# Reading an antibody interface on an XRE family regulator

The surface this antibody Fv covers is a compact patch made of two helical stretches, the loop between them, and a pair of strands joined by a turn. It belongs to an XRE family transcriptional regulator from Gammaproteobacteria.

Target sequence: MANEIGIPLGDFAQGKTQPELALLIGVSQSAVSQMLNSARDIRVQVDEKGACTAVEIRPIGSRRKARAA

Starting Fv: VH: QVQLVQSGAEVKKPGASVKVSCKAFGYTFTDHSIHWVRQAPGQGLEWVGWIDPGDGETRYAQKFQGRVTMTRDTSISTAYMELSRLRSDDTAVYYCARLEIISGITVFLYWGQGTMVTVSS VL: DIQMTQSPSSVSASVGDRVTIACQASQSILNWLNWYQQRPGKAPQLLIYKASSLQSGVPSRFSGSGSGTDFTLTINSLQPEDFATYYCQQSLISPQTFGGGTKLEIK

Predicted starting complex, target first:
């Protein structure tokens, strides 16, 4: 099975506008924009019925952030 | 009614360029991607590429990279496909199609009438 | 890219016959498989979407089945207007590739 984690959002998004992606994934257009413009590893999981869910892949314990002034 | 109306037939010599237009009616042009599909005489359908009319983002099939450019003019709701360095095997009908979402998947429901491009010496 | 293979490339049949057309994807496309009908000189028209759902206005003699990589289009009791070319198309990942087509001809 090729889709163990899901399709990278950037690959899934090609050929689809942000409004189209919002409808497919079931989120707001602003959420789609945020996911596409982020450094987060977002994957689209597609089930046997064709339903899409977006998930984020993060290393455990990686949530440290330093803000430069 | 959603409608896509394409420019008329073109006859070109090898090495020339052609620019086909696709004018959209009956919907918000920037909400739906436009895909281009061609069909050589007696042959099947071949995907050429797509454009997001909202921001102008494009992606092209590998075999057309470097020869195709897709653009749009949102003020007149029109998408364009330009193919350069034409060869005789570029002779085909070129279609624009609007991506549609039905029951959570994508389809090409609305198609332009097609534009015949003939490349001959 | 995902390659879509249709078989047969053509079929000769009579009005009233049952015809089955096969389509195979080079990797799983789940149920993101569409079928189009193209009459000579016309743009393709959506026939079946999501592997098995009939588009509005399509007669019930058309049916689709399959998931993953193997799909079929079946036409029960062919009518004169069904003699056309049929294309499968995957819509999961760009490029949205088409099968090579199956031309249905009158015997």
């Amino acid at each position: 099975m090729a889709n163990e984690i899901g399709i990278p959002l950037g690959d899934f998004a090609q050929g689809k506008t942000q409004p189209e992606l919002a409808l497919l994934i079931g989120v707001s257009q602003s959420a789609v924009s945020q996911m596409l413009n982020s450094a987060r590893d977002i994957r689209v999981q597609v089930d046997e019925k064709g339903a899409c869910t977006a998930v984020e892949i993060r290393p455990i314990g990686s949530r440290r952030k330093a803000r430069a002034a | 009614q959603v409608q896509l109306v394409q420019s008329g037939a073109e006859v070109k010599k090898p090495g020339a360029s052609v620019k086909v237009s696709c004018k959209a009616f009956g919907y918000t042009f920037t909400d739906h991607s436009i895909h281009w599909v061609r069909q050589a005489p007696g042959q099947g359908l071949e995907w050429v590429g797509w454009i997001d009319p909202g921001d102008g983002e494009t992606r092209y099939a590998q075999k057309f990279q470097g020869r195709v450019t897709m653009t749009r003019d949102t003020s007149i709701s029109t998408a364009y496909m330009e193919l350069s360095r034409l060869r005789s095997d570029d002779t085909a009908v070129y279609y624009c199609a609007r991506l549609e979402i039905i029951s959570g998947i994508t389809v090409f429901l609305y198609w332009g009438q097609g534009t015949m491009v003939t490349v001959s010496s | 890219d995902i390659q879509m293979t249709q078989s047969p490339s053509s079929v000769s049949a009579s009005v009233g016959d049952r015809v089955t057309i096969a389509c195979q994807a080079s990797q799983s496309i789940l149920n993101w498989l569409n079928w189009y009908q193209q009459r000579p000189g016309k743009a393709p028209q959506l026939l079946i979407y999501k592997a098995s759902s009939l588009q509005s206005g399509v007669p019930s003699r058309f049916s689709g089945s399959g998931s993953g990589t193997d799909f079929t289009l079946t036409i029960n009791s062919l009518q004169p207007e069904d003699f056309a070319t049929y294309y499968c198309q995957q819509s999961l990942i760009s490029p949205q590739t088409f099968g090579g087509g199956t031309k249905l001809e009158i015997k």

Every structure here is predicted, and each verdict on binding is computed from those models rather than measured. Each mutant is built on the template, meaning the best design so far. Antibody residues carry a VH or VL label, and numbering runs sequentially along each chain instead of following an antibody scheme.

## VH T106F

What does an aromatic ring do in place of VH Thr106 in CDR-H3? The starting Fv has no reliable placement on the target, so the threonine's partners are unknown.

Result: Predicted affinity decreases. The mutant's placement is also uncertain, leaving no contacts to explain the drop.

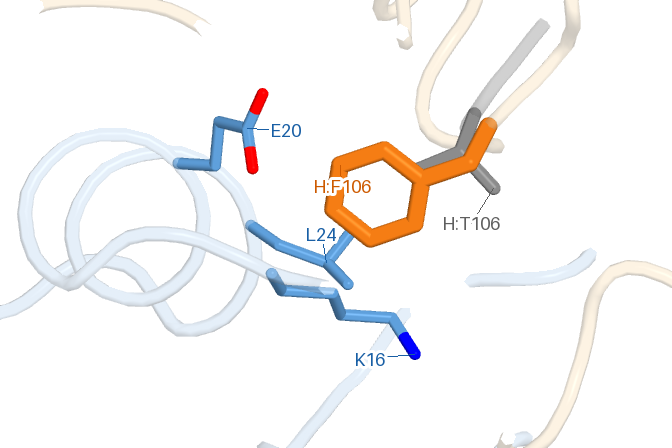
VH T106F, with the old side chain in gray, the new one in orange, and target Lys16, Glu20 and Leu24 in blue. The close-ups each come from a single predicted structure, whose polar contacts are dashed; the discussion ignores those that don't recur across predictions.

## VL W32A

What happens when VL Trp32 in CDR-L1, whose contacts are likewise undefined, shrinks to alanine?

Result: The mutant is predicted to bind more weakly. Losing a broad aromatic surface may be the cost, but the model is too uncertain to show it.

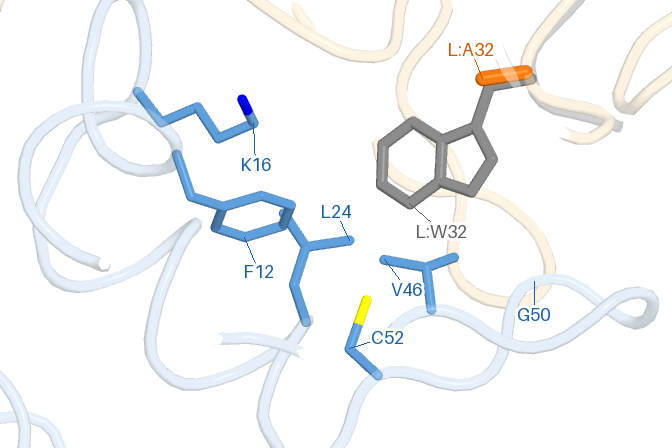
VL W32A with target residues including Phe12, Leu24 and Cys52.

## VH S33V

VH Ser33 in CDR-H1 has no assignable partners in the template. How does nonpolar, branched valine compare?

Result: Predicted affinity is lower. The Fv still lacks a dependable docking position, so the cause stays open.

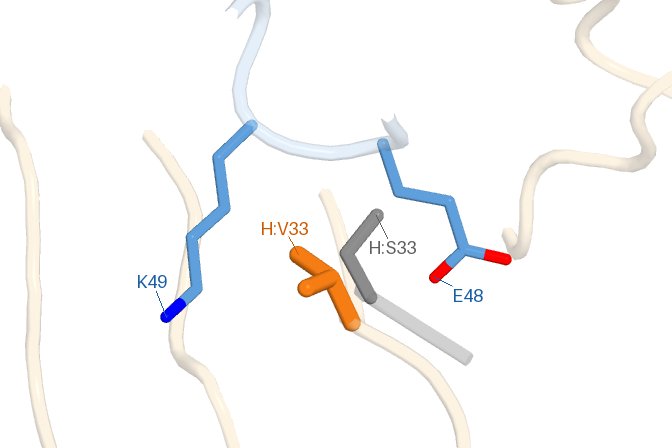
VH S33V, with the old binder laid onto the new pose, beside target Glu48 and Lys49.

## VL W32M

How does flexible, hydrophobic methionine fare in place of VL Trp32, whose partners remain unresolved?

Result: It is predicted to bind worse, again without a trustworthy pose. Alanine and methionine both fall short, suggesting that the ring's size or shape matters.

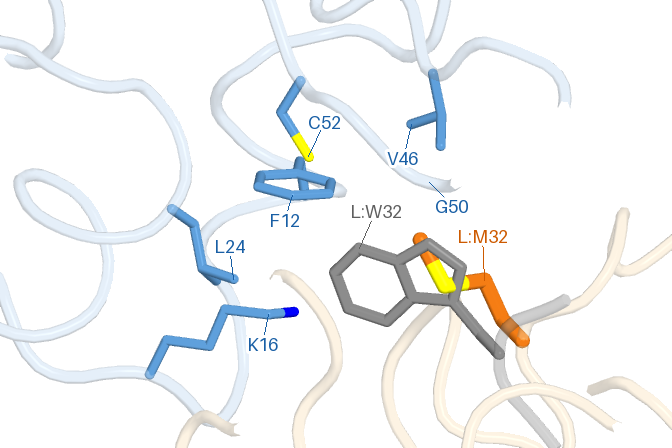
VL W32M with target residues including Phe12, Leu24 and Cys52.

## VL L30N

VL Leu30, also in CDR-L1, has no reliable contacts to read. What follows from substituting asparagine, which is similar in size but polar?

Result: Predicted affinity increases sharply, and this mutant becomes the template. The Fv now takes a well-defined position, with VL Asn30 resting against target Val46 and hydrogen-bonding to the backbone of target Asp47. An amide can pair with exposed strand backbone as a leucine side chain cannot, which probably helps anchor the loop.

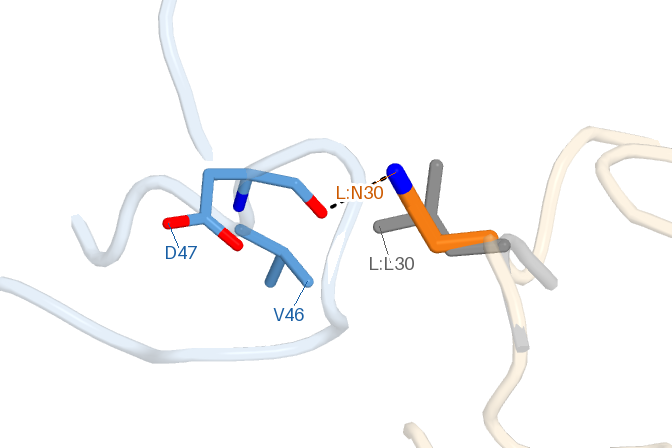
VL L30N with target Val46 and Asp47.

## VH E57K

VH Glu57 in CDR-H2 makes no consistent contact with the target. Does reversing its charge matter?

Result: The mutant is predicted to bind more tightly, so the substitution joins the template. The lysine finds no regular partner either. Longer-range electrostatics could contribute, but the contacts do not explain the gain.

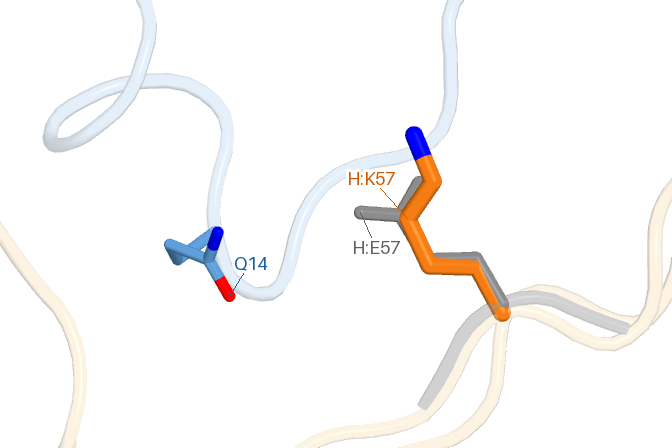
VH E57K with target Gln14.

## VH T106L

In this template, VH Thr106 lies against target Leu24. What does a larger, more hydrophobic leucine do there?

Result: Predicted affinity is much lower. The leucine still meets target Leu24 and also reaches Lys16, but VH Leu99 loses its packing against target Glu20. Extra bulk may displace CDR-H3, which would also fit the phenylalanine result.

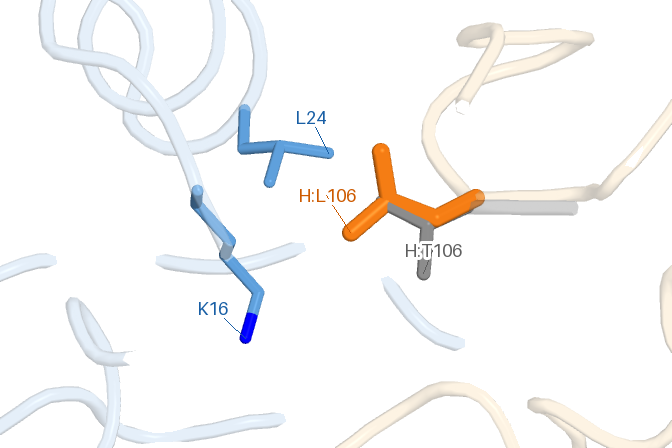
VH T106L with target Lys16 and Leu24.

## VL S94D

VL Ser94 in CDR-L3 touches target Gln14 and hydrogen-bonds to its backbone. What if it becomes aspartate?

Result: This mutant is predicted to bind far more weakly. The aspartate stays against target Gln14, while the hydrogen bond moves to the backbone of Gly15. A partly buried negative charge probably suits this loop less well than a small neutral hydroxyl.

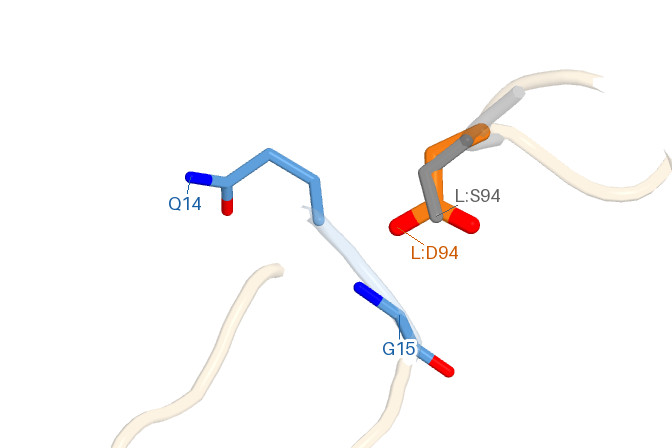
VL S94D with target Gln14 and Gly15.

## VH P53E

VH Pro53 in CDR-H2 only grazes target Thr17. How does glutamate compare?

Result: Predicted affinity decreases. The glutamate makes no lasting contact, VH Ser33 loses hydrogen bonds to target Gly15 and Glu20, and VH Leu99 slips off Glu20. The proline may help position these neighbours in this template.

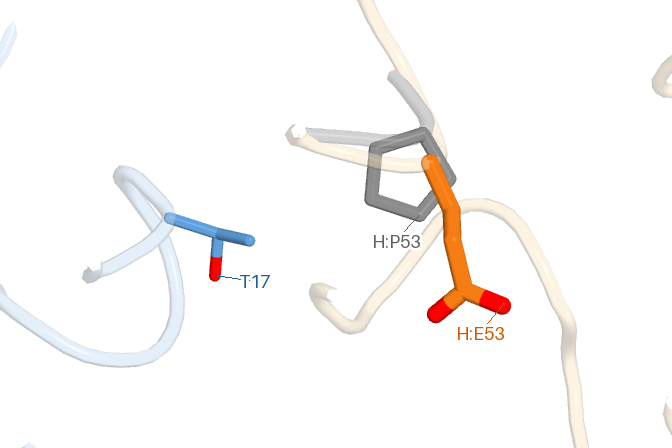
VH P53E with target Thr17.

## VH S33G + P53E + G104P and VL I93L

VH Ser33 hydrogen-bonds to target Glu20 and the Gly15 backbone, while VH Pro53 brushes target Thr17. VH Gly104 in CDR-H3 skims target Leu24 and Gly50, and VL Ile93 in CDR-L3 sits against target Ile7. What happens when all four change?

Result: Predicted affinity is higher, and all four substitutions enter the template. VH Pro104 rests on target Gly50 and Ala51, and VL Leu93 keeps the Ile7 contact. VH Gly33 only grazes target Thr17 and Glu20, and VH Glu53 has no stable partner. Elsewhere, VH Asp31 gains packing against target Pro19, while VH His35 lets go of target Gly15 and VH Trp50 of target Gln14.

Proline may stiffen CDR-H3 while fitting against the target's strand, but no substitution can take the credit alone. VH P53E, unfavorable by itself, is either tolerated or outweighed here.

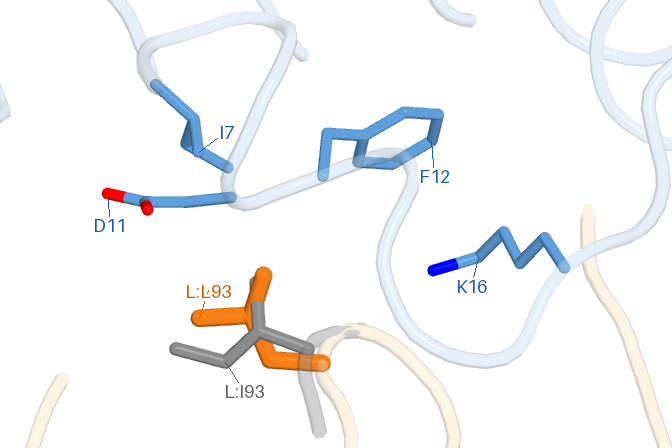
VL I93L with target Ile7, Asp11, Phe12 and Lys16.

## VH L99G + I101V + S103A + P104G

What does trimming CDR-H3 at four positions do? VH Leu99 lightly touches target Gly15 and Glu20, and VH Ile101 lies across target Glu20, Leu23 and Leu24. VH Ser103 has no regular partner, and VH Pro104 covers target Gly50 and Ala51.

Result: The mutant is predicted to bind much worse. VH Val101 keeps the same partners, but the glycines make only glancing contact and the alanine makes none that lasts. VH Thr106 loses target Leu24, and VH Asp31 loses target Thr17 and Pro19. New packing of VH Trp50 on target Thr17 and VL Trp32 on target Val46 does not compensate. A looser, less filled-out loop is a plausible cause.

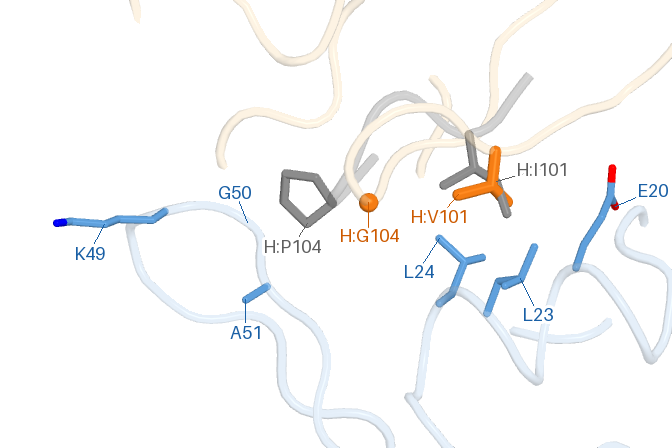
VH I101V + P104G with target residues including Glu20, Leu23, Leu24, Gly50 and Ala51.

## VH W50E

VH Trp50 in CDR-H2 lies over target Gly15 and Lys16. How does an acidic side chain fare beside that lysine?

Result: Predicted affinity decreases steeply. The glutamate touches target Gly15 but forms no salt bridge with Lys16. VH His35 regains target Gly15 and VH Leu99 meets target Lys16, while VH Asp31 loses target Pro19. The flat indole probably covers this loop in a way glutamate cannot.

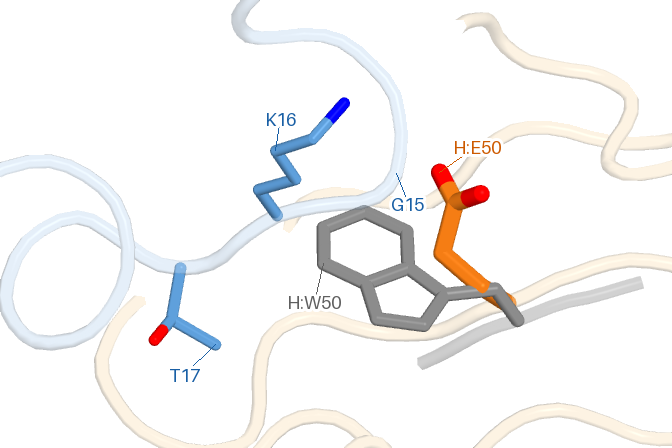
VH W50E with target Gly15, Lys16 and Thr17.

## VH W50Q

What if neutral glutamine replaces VH Trp50 over target Gly15 and Lys16?

Result: Predicted affinity is far lower, and the Fv can no longer be placed reliably. Since both acid and amide do poorly, the missing ring is a likelier cause than charge alone.

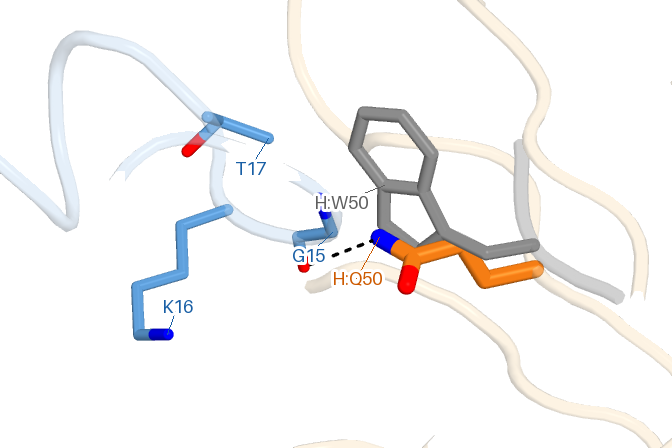
VH W50Q with target Gly15, Lys16 and Thr17.

## VH D52R + R59N + L99F and VL W32L

In CDR-H2, VH Asp52 touches target Thr17, and VH Arg59 both leans on and hydrogen-bonds to target Gln14. VH Leu99 skims target Gly15 and Glu20. VL Trp32 nestles against target Phe12, Leu24 and Cys52 and hydrogen-bonds to the Gly50 backbone. What comes of replacing them together?

Result: The mutant is predicted to bind far more weakly, and its pose is too uncertain to read. Removing VL Trp32 is a reasonable suspect given the single substitutions there, although the VH changes may contribute too.

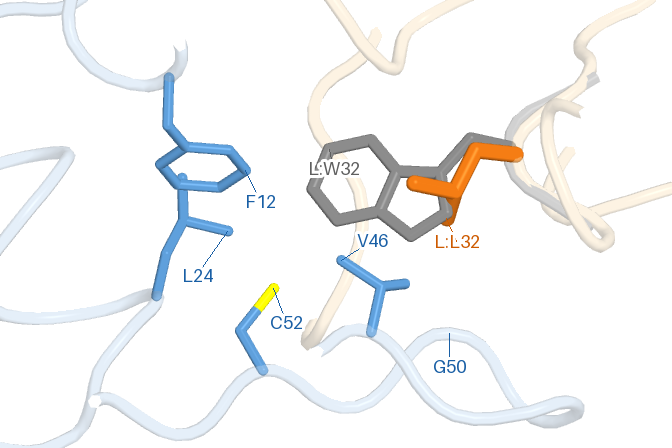
VL W32L with target Phe12, Leu24, Val46, Gly50 and Cys52.

## VH I101V and VL S91E + L92T + L93M

VH Ile101 rests on target Glu20, Leu23 and Leu24. In CDR-L3, VL Ser91 just reaches target Lys16, VL Leu92 and Leu93 both contact target Ile7, and the VL Leu92 backbone hydrogen-bonds to Lys16. How does a more polar CDR-L3, paired with a shorter VH side chain, compare?

Result: Predicted affinity decreases greatly, even though VL Glu91 forms a salt bridge with target Lys16 and VH Val101 retains its partners. VL Thr92 only brushes target Ile7 and Phe12, and VL Met93 shifts to target Asp11.

VH His32 gains target Glu20, and VL Trp32 trades target Leu24 for Ile7. VL Asn30 loses its packing on target Val46, and VL Asn31 its bond to the target Lys49 backbone. The charge pair apparently cannot repay the disturbed VL contacts, though the substitutions' separate effects are unknown.

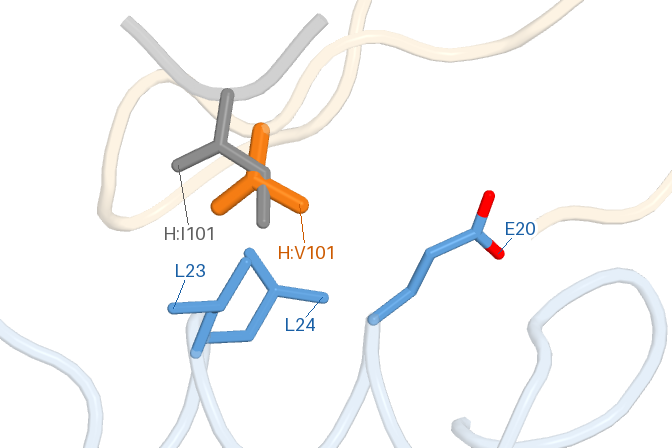
VH I101V with target Glu20, Leu23 and Leu24.

## The resulting design

The best design carries VH S33G + P53E + E57K + G104P and VL L30N + I93L. It is predicted to bind far better than the start, with a confidently modelled interface.

Its sequence: VH: QVQLVQSGAEVKKPGASVKVSCKAFGYTFTDHGIHWVRQAPGQGLEWVGWIDEGDGKTRYAQKFQGRVTMTRDTSISTAYMELSRLRSDDTAVYYCARLEIISPITVFLYWGQGTMVTVSS VL: DIQMTQSPSSVSASVGDRVTIACQASQSINNWLNWYQQRPGKAPQLLIYKASSLQSGVPSRFSGSGSGTDFTLTINSLQPEDFATYYCQQSLLSPQTFGGGTKLEIK

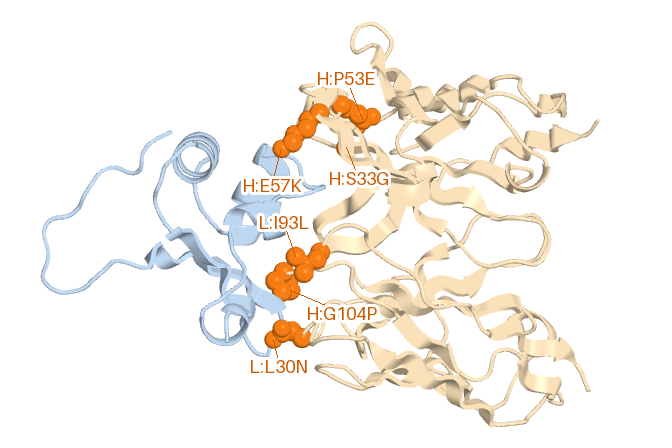
The whole complex, with the target in pale blue, the Fv in pale orange, and side chains that differ from the start as orange spheres.

## What this target wants from a binder

The predictions favor two tryptophans: VL Trp32 against the hydrophobic patch of target Phe12, Leu24 and Cys52, and VH Trp50 over target Gly15 and Lys16. They also favor neutral amides along the target backbone from Val46 to Gly50, supplied by VL Asn30 and Asn31, with the clearest evidence for Asn30.

Around these, the preferred design puts VL Leu92 and Leu93 on target Ile7, VH Ile101 and a small VH Thr106 on the helix bearing Leu24, and VH Pro104 on target Gly50 and Ala51. Polar residues line the target's loop, with VL Ser94 and VH Arg59 at Gln14, and VH Asp31 and Asp52 at Thr17.

The models argue against replacing either tryptophan, enlarging VH Thr106 or putting an acid at VL position 94. On the less direct evidence of combined substitutions, they also disfavor paring down CDR-H3 and trading CDR-L3's hydrophobic packing for a salt bridge.